User: How does this 90-residue minibinder sit on its target, a DUF4384 domain-containing protein from Acidobacteriota?

Starting design: SNKERLASLEQLLKDIIDELKKMGTEDSEEQARMLENIKRLVKEVVDDPNMTEAERKSYFKIVRYLLEELFNNDPDFPEEFKEAIFKEVQ

Target: MLVSGPLPAQHGATTAQANLDQLVQQAHTIVHGYVVSAVMEPHPQFSNLQTVVVTIKVERALKGSAGTTLVFRQFVWDARDVPTLAGYRKSEELLLFLGPVSEYGLTSPVGLEQGRFRILRDAKGNRTAINGRANLGLFDQLPSAIAARGLAPSPEAAALLTQPRGPLPLTALEDLIQTLAGGQK

Computed backbone of the complex, before any changes:
């Protein structure tokens, strides 16, 4: 199969389906970048808490503030996710929707596997994005939400709304994300 | 004391895990496994003779955060069990 199936961001978790607007609104930070490193570390305050520390070289910040580097710490719930570093791989290109950093220094992708998009190249070399659910449900009720808010996505972003699932053109997806984030008042 | 609060939470989690296993569905078994992970984290602190009460207070707050994340991400988690846990972790 040319496209591998989605993998959960963390074993043993279930989560409610979210559309793209819900992911954008719930995220504190949205970044497009590359994994520089992912290292398992005990939590600084309590060494029995397993965490992964992920360093991202930021290509683009779509929501929130980010420098050229973003470092975040994610709690690792299940021992099965330790050898795989909760699915983070060095040099992997990602689009991440991160929740607020808690007072304990922890965050995770919004909607878990839903807020983590792998960026891959299609046969023509164009970048596409696919989350851990193969973008299923990402646009449910989204056209009506856009209309109700009076938003005007670009023609390329609007064209995404007719795609049922599967990899999405990255530039159009990022334009749509910025439209959804910029229209929040 | 915060040691007593953590011990009480550990026992509540054990009781809920037992109920979820008794229900026996695929979803309830997975829910039990997630709570087992948290119960283990609580037990490690209750039994730690070197942890201060201030450290236990901070740890209790982290456990509360983890439970909130779990429930926020699992809308099908039984409400009666969520309510019992939230009452205990206030």
């Amino acid at each position: 199969m040319l496209v591998s199936g989605p993998l959960p961001a963390q074993h043993g978790a279930t989560t409610a389906q979210a559309n793209l607007d819900q992911l954008v609104q719930q995220a504190h930070t949205i970044v497009h970048g590359y994994v520089v490193s992912a290292v398992m570390e005990p939590h600084p305050q309590f060494s029995n808490l397993q965490t992964v520390v992920v360093t991202i070289k930021v290509e683009r910040a779509l929501k929130g503030s980010a420098g050229t580097t973003l470092v975040f710490r994610q709690f690792v719930w299940d021992a099965r996710d330790v050898p795989t570093l909760a699915g983070y791989r060095k040099s992997e290109e990602l689009l991440l929707f991160l929740g607020p950093v808690s007072e304990y220094g922890l965050t995770s992708p919004v909607g878990l596997e839903q807020g983590r998009f792998r960026i891959l190249r299609d046969a023509k070399g164009n970048r596409t994005a696919i989350n851990g659910r193969a973008n299923l449900g990402l646009f449910d009720q989204l056209p009506s939400a856009i209309a109700a808010r009076g938003l005007a996505p670009s023609p390329e972003a609007a064209a995404l709304l007719t795609q049922p699932r599967g990899p999405l053109p990255l530039t159009a997806l990022e334009d749509l994300i910025q439209t959804l984030a910029g229209g929040q008042k | 004391s915060n040691k007593e609060r953590l011990a009480s939470l550990e026992q509540l989690l054990k009781d809920i895990i037992d109920e979820l296993k008794k229900m026996g569905t695929e979803d309830s078994e997975e829910q039990a496994r997630m709570l087992e992970n948290i119960k283990r984290l609580v037990k490690e602190v209750v039994d730690d003779p070197n942890m201060t009460e201030a450290e236990r207070k901070s740890y209790f707050k982290i456990v509360r955060y983890l439970l909130e994340e779990l429930f926020n991400n699992d809308p099908d988690f039984p409400e009666e069990f969520k309510e019992a846990i939230f009452k205990e972790v206030q």

Expert: It leans on the target with helices 2 and 3, mostly against loops. Binder M34, I38, L66 and L70 gather around target W77, while binder Y59 and I62 cover target F46 and L49. Every structure and effect described here is computed by a prediction model that scores the interface, and none is measured.

User: With that design as the baseline, what does L66->K do?

Expert: The variant is predicted to bind far more weakly. In helix 3, L66 rests against target F75 and W77, and with lysine the model finds no reliable placement for the binder. Burying a charge among those rings is probably costly.

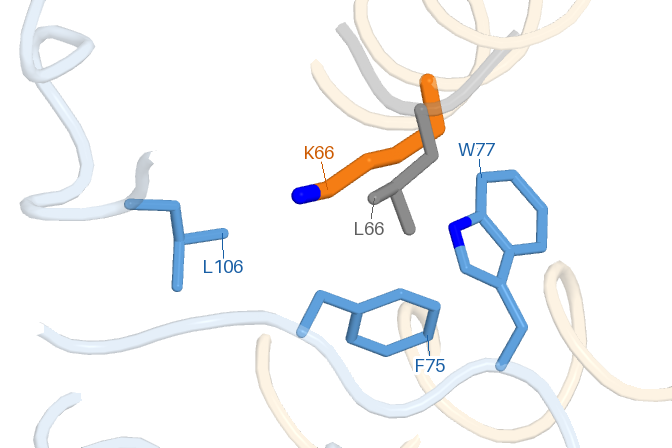
L66->K overlaid on the baseline pose near target F75, W77 and L106, with the old side chain gray, the new one orange and target residues blue. The close-ups each come from a single predicted structure, whose polar contacts are dashed; the text follows the consensus of the predictions, so the two can differ.

User: What about I62->W?

Expert: It is far inferior by the score. I62, also in helix 3, nestles among target F46, L49 and Y104. Tryptophan leaves the docking uncertain, perhaps because its shape does not suit that space.

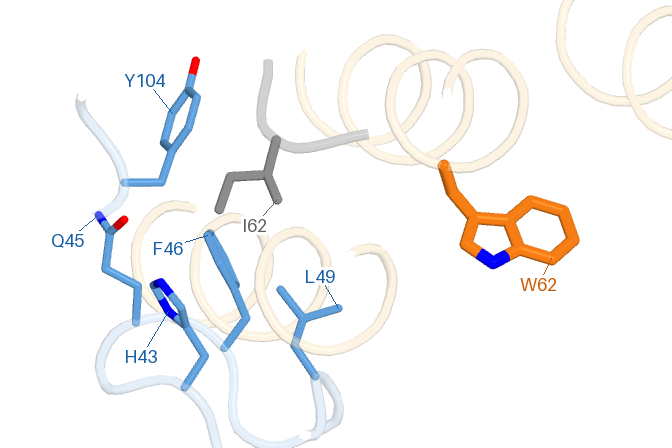
I62->W overlaid on the baseline pose, with target F46, L49 and Y104.

User: And next door, V63->F?

Expert: This variant is predicted to bind far more tightly and becomes the baseline. Valine has no lasting target contact, and phenylalanine only grazes target L49. However, the binder shifts, settling its N37 against target W77 and A79, so the benefit may be indirect. The shift also brings binder E30 near the similarly negative target E113.

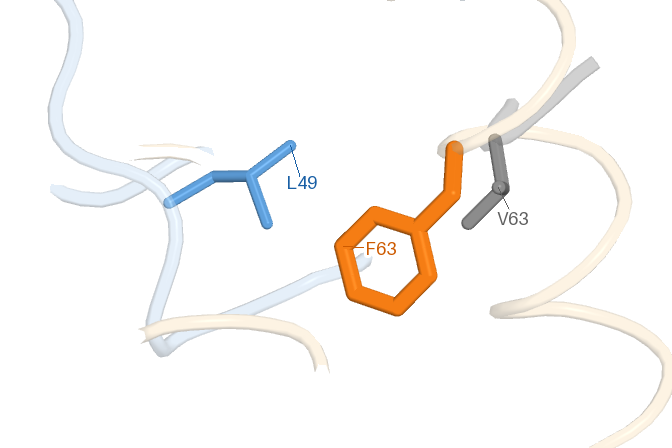
V63->F beside target L49.

User: How do Y59->F and I62->L fare together?

Expert: By the score, the pair is far inferior. Binder Y59 loses the hydroxyl that may supply its hydrogen bond to target N48, and leucine changes the branching that meets target F46, L49 and Y104. No dependable pose emerges, and neither swap can be blamed alone.

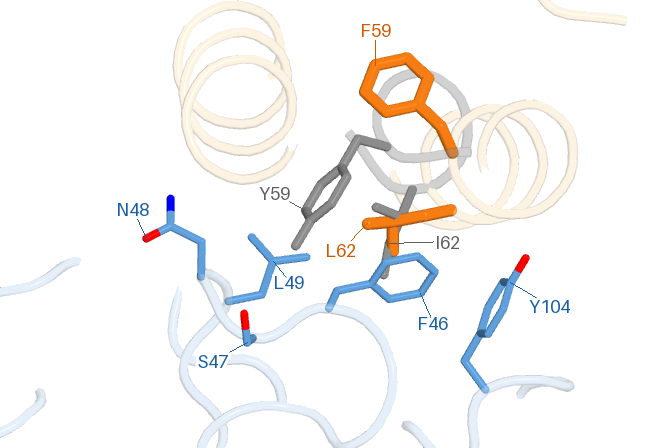
Y59->F and I62->L with target F46, N48, L49 and Y104.

User: What happens with L66->Y?

Expert: Predicted binding is much weaker. Leucine's fit against target F75 and W77 gives way to an uncertain pose. Tyrosine may be too large or too polar for that spot.

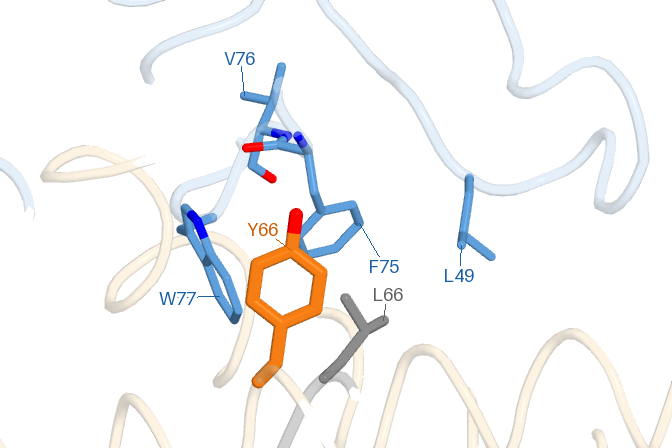
L66->Y overlaid on the baseline pose, near target L49, F75 and W77.

User: And I62->Y with F71->W?

Expert: That variant is far inferior by the score, and the model cannot place it reliably. Binder F71 has no stable target contact, so disturbed packing of I62 against target F46, L49 and Y104 is the likelier cause, though the swaps are not separated.

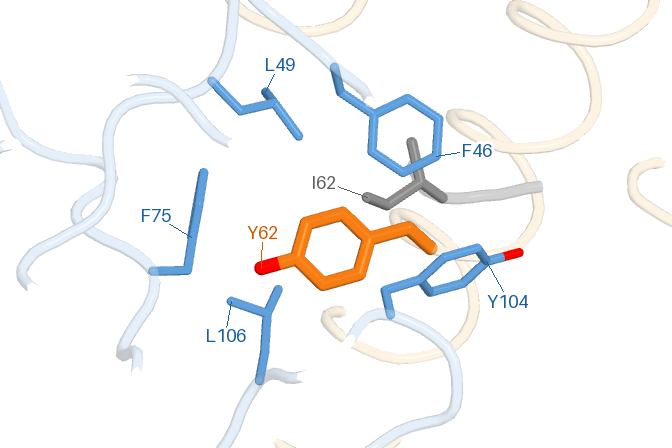
I62->Y among target F46, L49 and Y104.

User: What does D76->S do?

Expert: The binder is predicted to bind far more weakly. Its loop residue D76 only brushes target T15, A16 and R133, yet serine leaves no convincing pose. Such light contacts do not explain so large a drop.

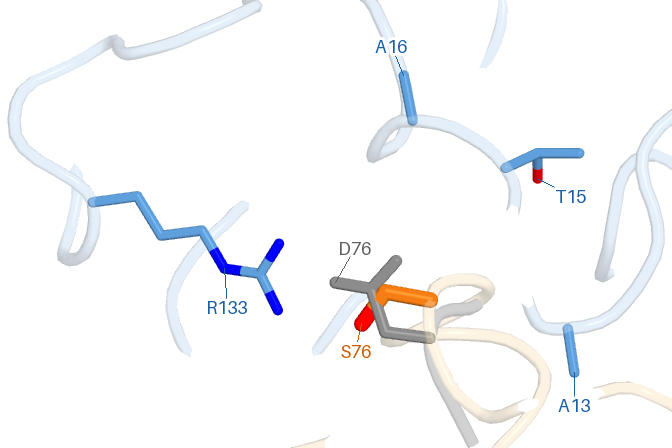
D76->S overlaid on the baseline pose, near target T15, A16 and R133.

User: How about M34->A with N37->Q in helix 2?

Expert: This pair is inferior by the score. Alanine trades methionine's contacts with target W77 and L112 for target G12. Glutamine still touches W77 but lacks asparagine's hydrogen bonds to the target backbone at V76 and W77. The binder also shifts, breaking its R33 salt bridge to target D78. Any of these losses could contribute.

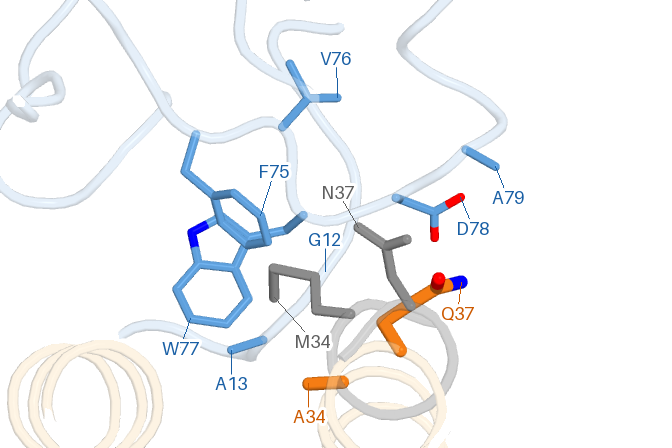
M34->A and N37->Q with target G12, V76, W77 and D78.

User: What is the result for L66->W?

Expert: It is predicted to bind much more weakly, with no trustworthy pose. Lysine, tyrosine and tryptophan all fail here, suggesting that the space beside target F75 and W77 suits a compact, nonpolar side chain.

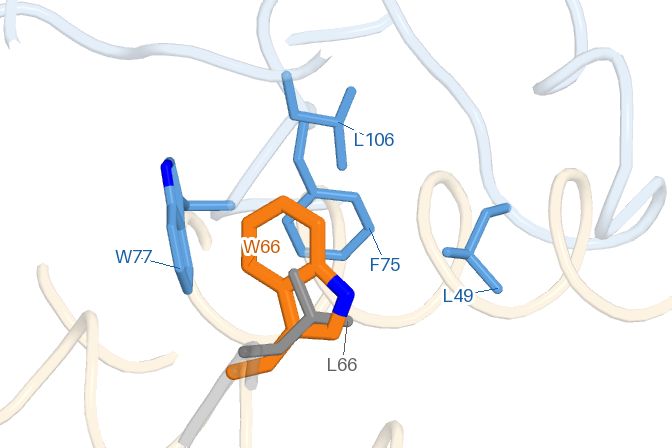
L66->W overlaid on the baseline pose, beside target F75 and W77.

User: And E44->S together with V45->S?

Expert: The score rates them inferior. In helix 2, S44 keeps glutamate's hydrogen bond to target N48, while S45 loses valine's faint touch there. The pose moves, and binder R33 and N37 lose packing against target D78 and A79, respectively, which may account for the cost.

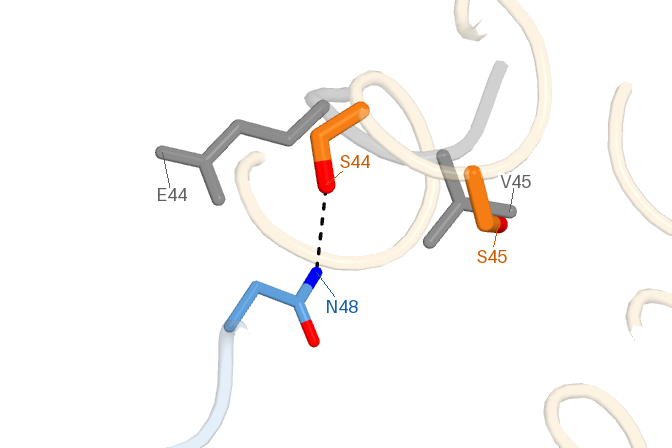
E44->S and V45->S near target N48.

User: What about Y59->H plus K82->R?

Expert: The variant is predicted to bind more weakly. Histidine stays against target F46 but gives up tyrosine's packing and hydrogen bond with target N48. As the binder shifts, its N37 also leaves target A79. Position 82, in helix 4, makes no persistent contact either way, so histidine is the more plausible cause.

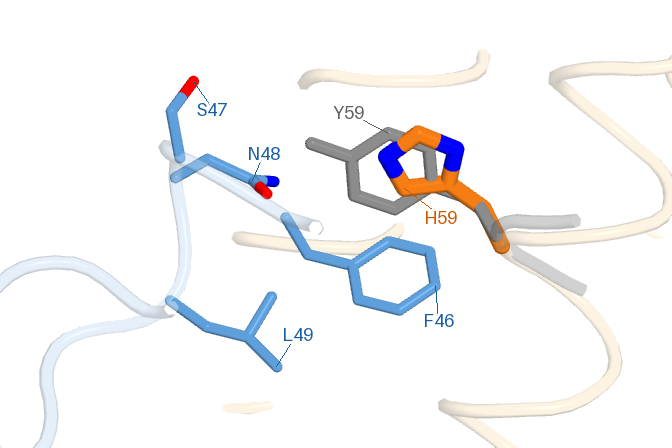
Y59->H with target F46, S47, N48 and L49.

User: And if K82->R is paired with F77->L?

Expert: The score is essentially level, and neither swap is kept. Neither binder position holds a target contact before or after. The pose adjusts, with binder Y59 gaining a hydrogen bond to the target S47 backbone and binder N37 losing its packing against target W77.

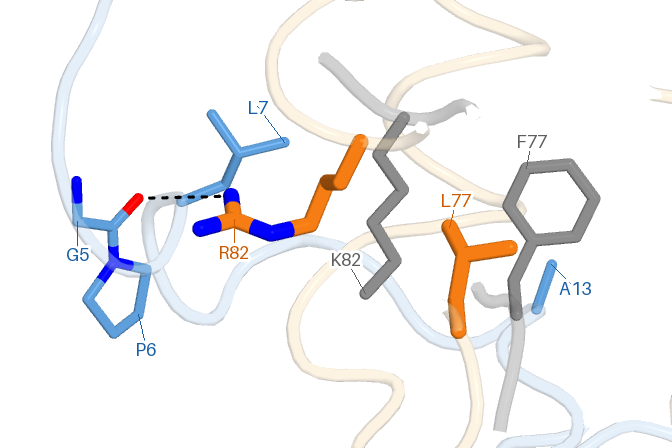
F77->L and K82->R with target G5, P6, L7 and A13.

User: What do E30->K and M34->R do?

Expert: With both, the binder is predicted to bind more tightly, making this the new baseline. K30 replaces a like-charge encounter with target E113 by a salt bridge. R34 also pairs with E113, while its long side chain preserves methionine's contacts with target W77 and L112. Elsewhere, binder D27 gains a salt bridge to target R133, and binder Y59 bonds to the target S47 backbone. Better charge matching probably helps, though the credit cannot be divided.

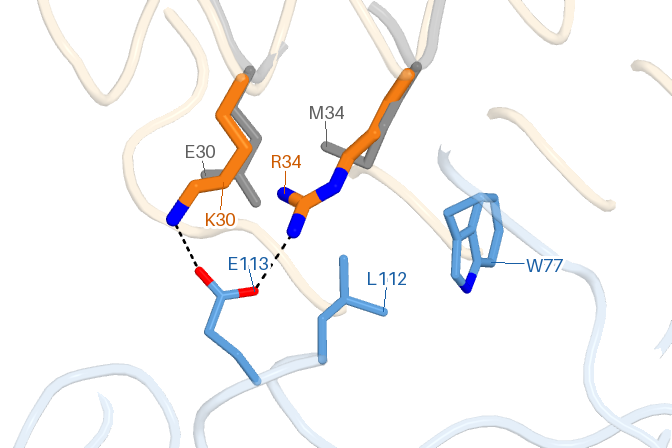
E30->K and M34->R with target W77, L112 and E113.

User: How does Y59->N compare?

Expert: Predicted binding is about the same, so the baseline stays. Asparagine retains the contact with target F46 but drops the hydrogen bonds to target S47 and N48. Those bonds appear dispensable in this baseline, so losing the N48 bond may not explain the histidine variant either.

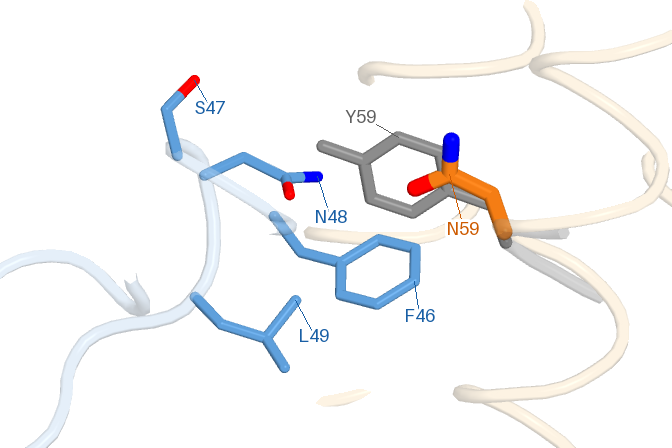
Y59->N beside target F46, S47 and N48.

User: What about N37->D with I38->L?

Expert: The combination is inferior by the score. Leucine meets target W77 more fully than isoleucine does. Aspartate, though, exchanges the hydrogen bonds to the target backbone at V76 and W77 for one at A79, and puts a negative charge near target D78. That may outweigh any gain in packing.

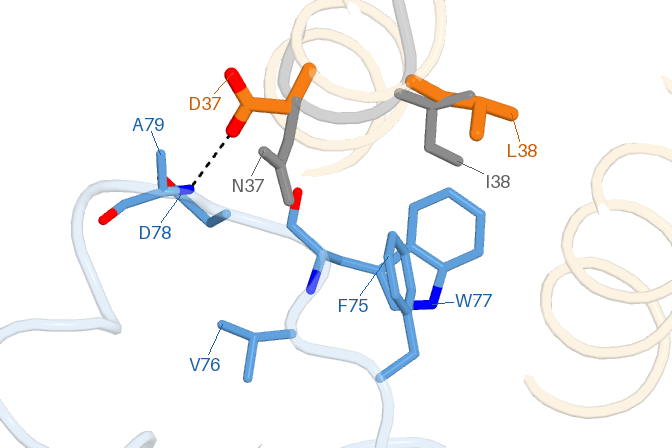
N37->D and I38->L with target V76, W77, D78 and A79.

User: And A54->E with D76->T?

Expert: The score hardly moves, and neither is carried forward. Binder position 54 stays out of contact, while threonine replaces the salt bridge that D76 now makes to target R133 with packing against target Q17. Aspartate is therefore replaceable here, despite the serine result on the earlier baseline.

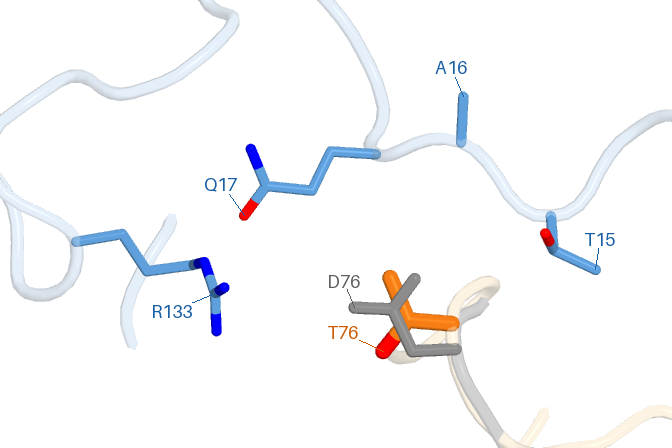
D76->T near target T15, A16, Q17 and R133.

User: What does R34->F change?

Expert: It is predicted to bind about as tightly, and arginine stays. Phenylalanine gives up the salt bridge to target E113 but lies against target W77, D78 and L112. Its packing may compensate, especially with binder K30 still available to E113.

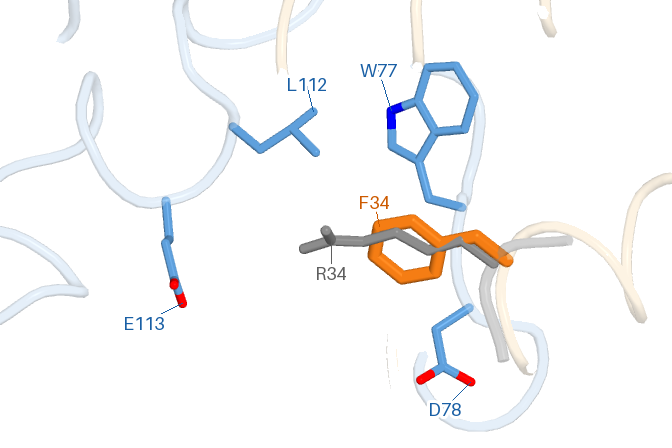
R34->F with target W77, D78, L112 and E113.

User: And D27->I?

Expert: By the score it is on a par with the baseline, which stands. Isoleucine removes this helix 2 residue's salt bridge to target R133 and adds no lasting contact, suggesting that the bridge contributes little.

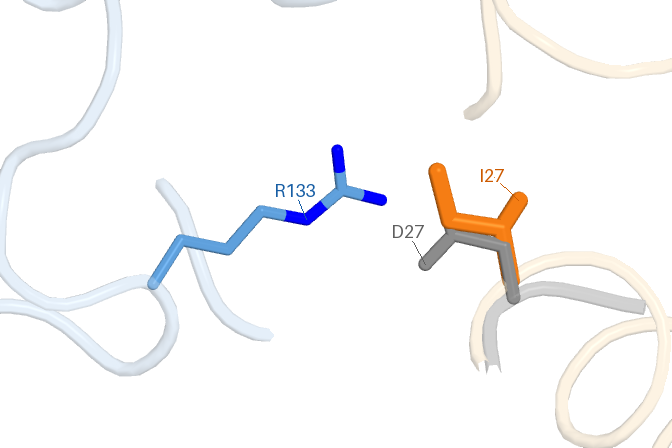
D27->I near target R133.

User: Which design is best overall, and what does this target want from a binder?

Expert: The best carries V63->F, E30->K and M34->R. It is predicted to bind far more tightly than the start, with a confidently modelled interface.

Its sequence: SNKERLASLEQLLKDIIDELKKMGTEDSEKQARRLENIKRLVKEVVDDPNMTEAERKSYFKIFRYLLEELFNNDPDFPEEFKEAIFKEVQ

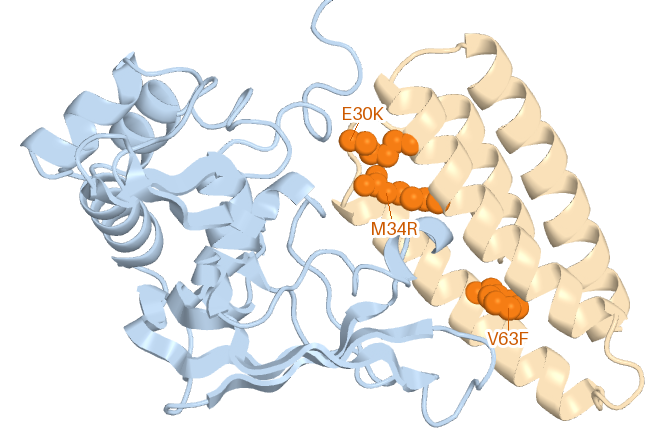
The final complex, with the target pale blue, the binder pale orange and the side chains changed from the start as orange spheres.

On helix 3, the predictions favor compact hydrophobic side chains: isoleucine at 62 against target F46, L49 and Y104, and leucine at 66 against target F75 and W77. Phenylalanine is preferred to valine at 63, apparently for how it seats the binder.

On helix 2, they favor asparagine at 37 to bond with the target backbone, a sizeable side chain at 34 to cover target W77 and L112, and positive charge facing target E113. Binder positions 27 and 59 each tolerate a swap in the final background, whereas the evidence at 76 is mixed.

The predictions argue against large rings at binder positions 62 and 66 and against lysine at 66. Less certainly, since the evidence comes from paired swaps, they also disfavor serines at 44 and 45 and acidic side chains facing target D78 or E113.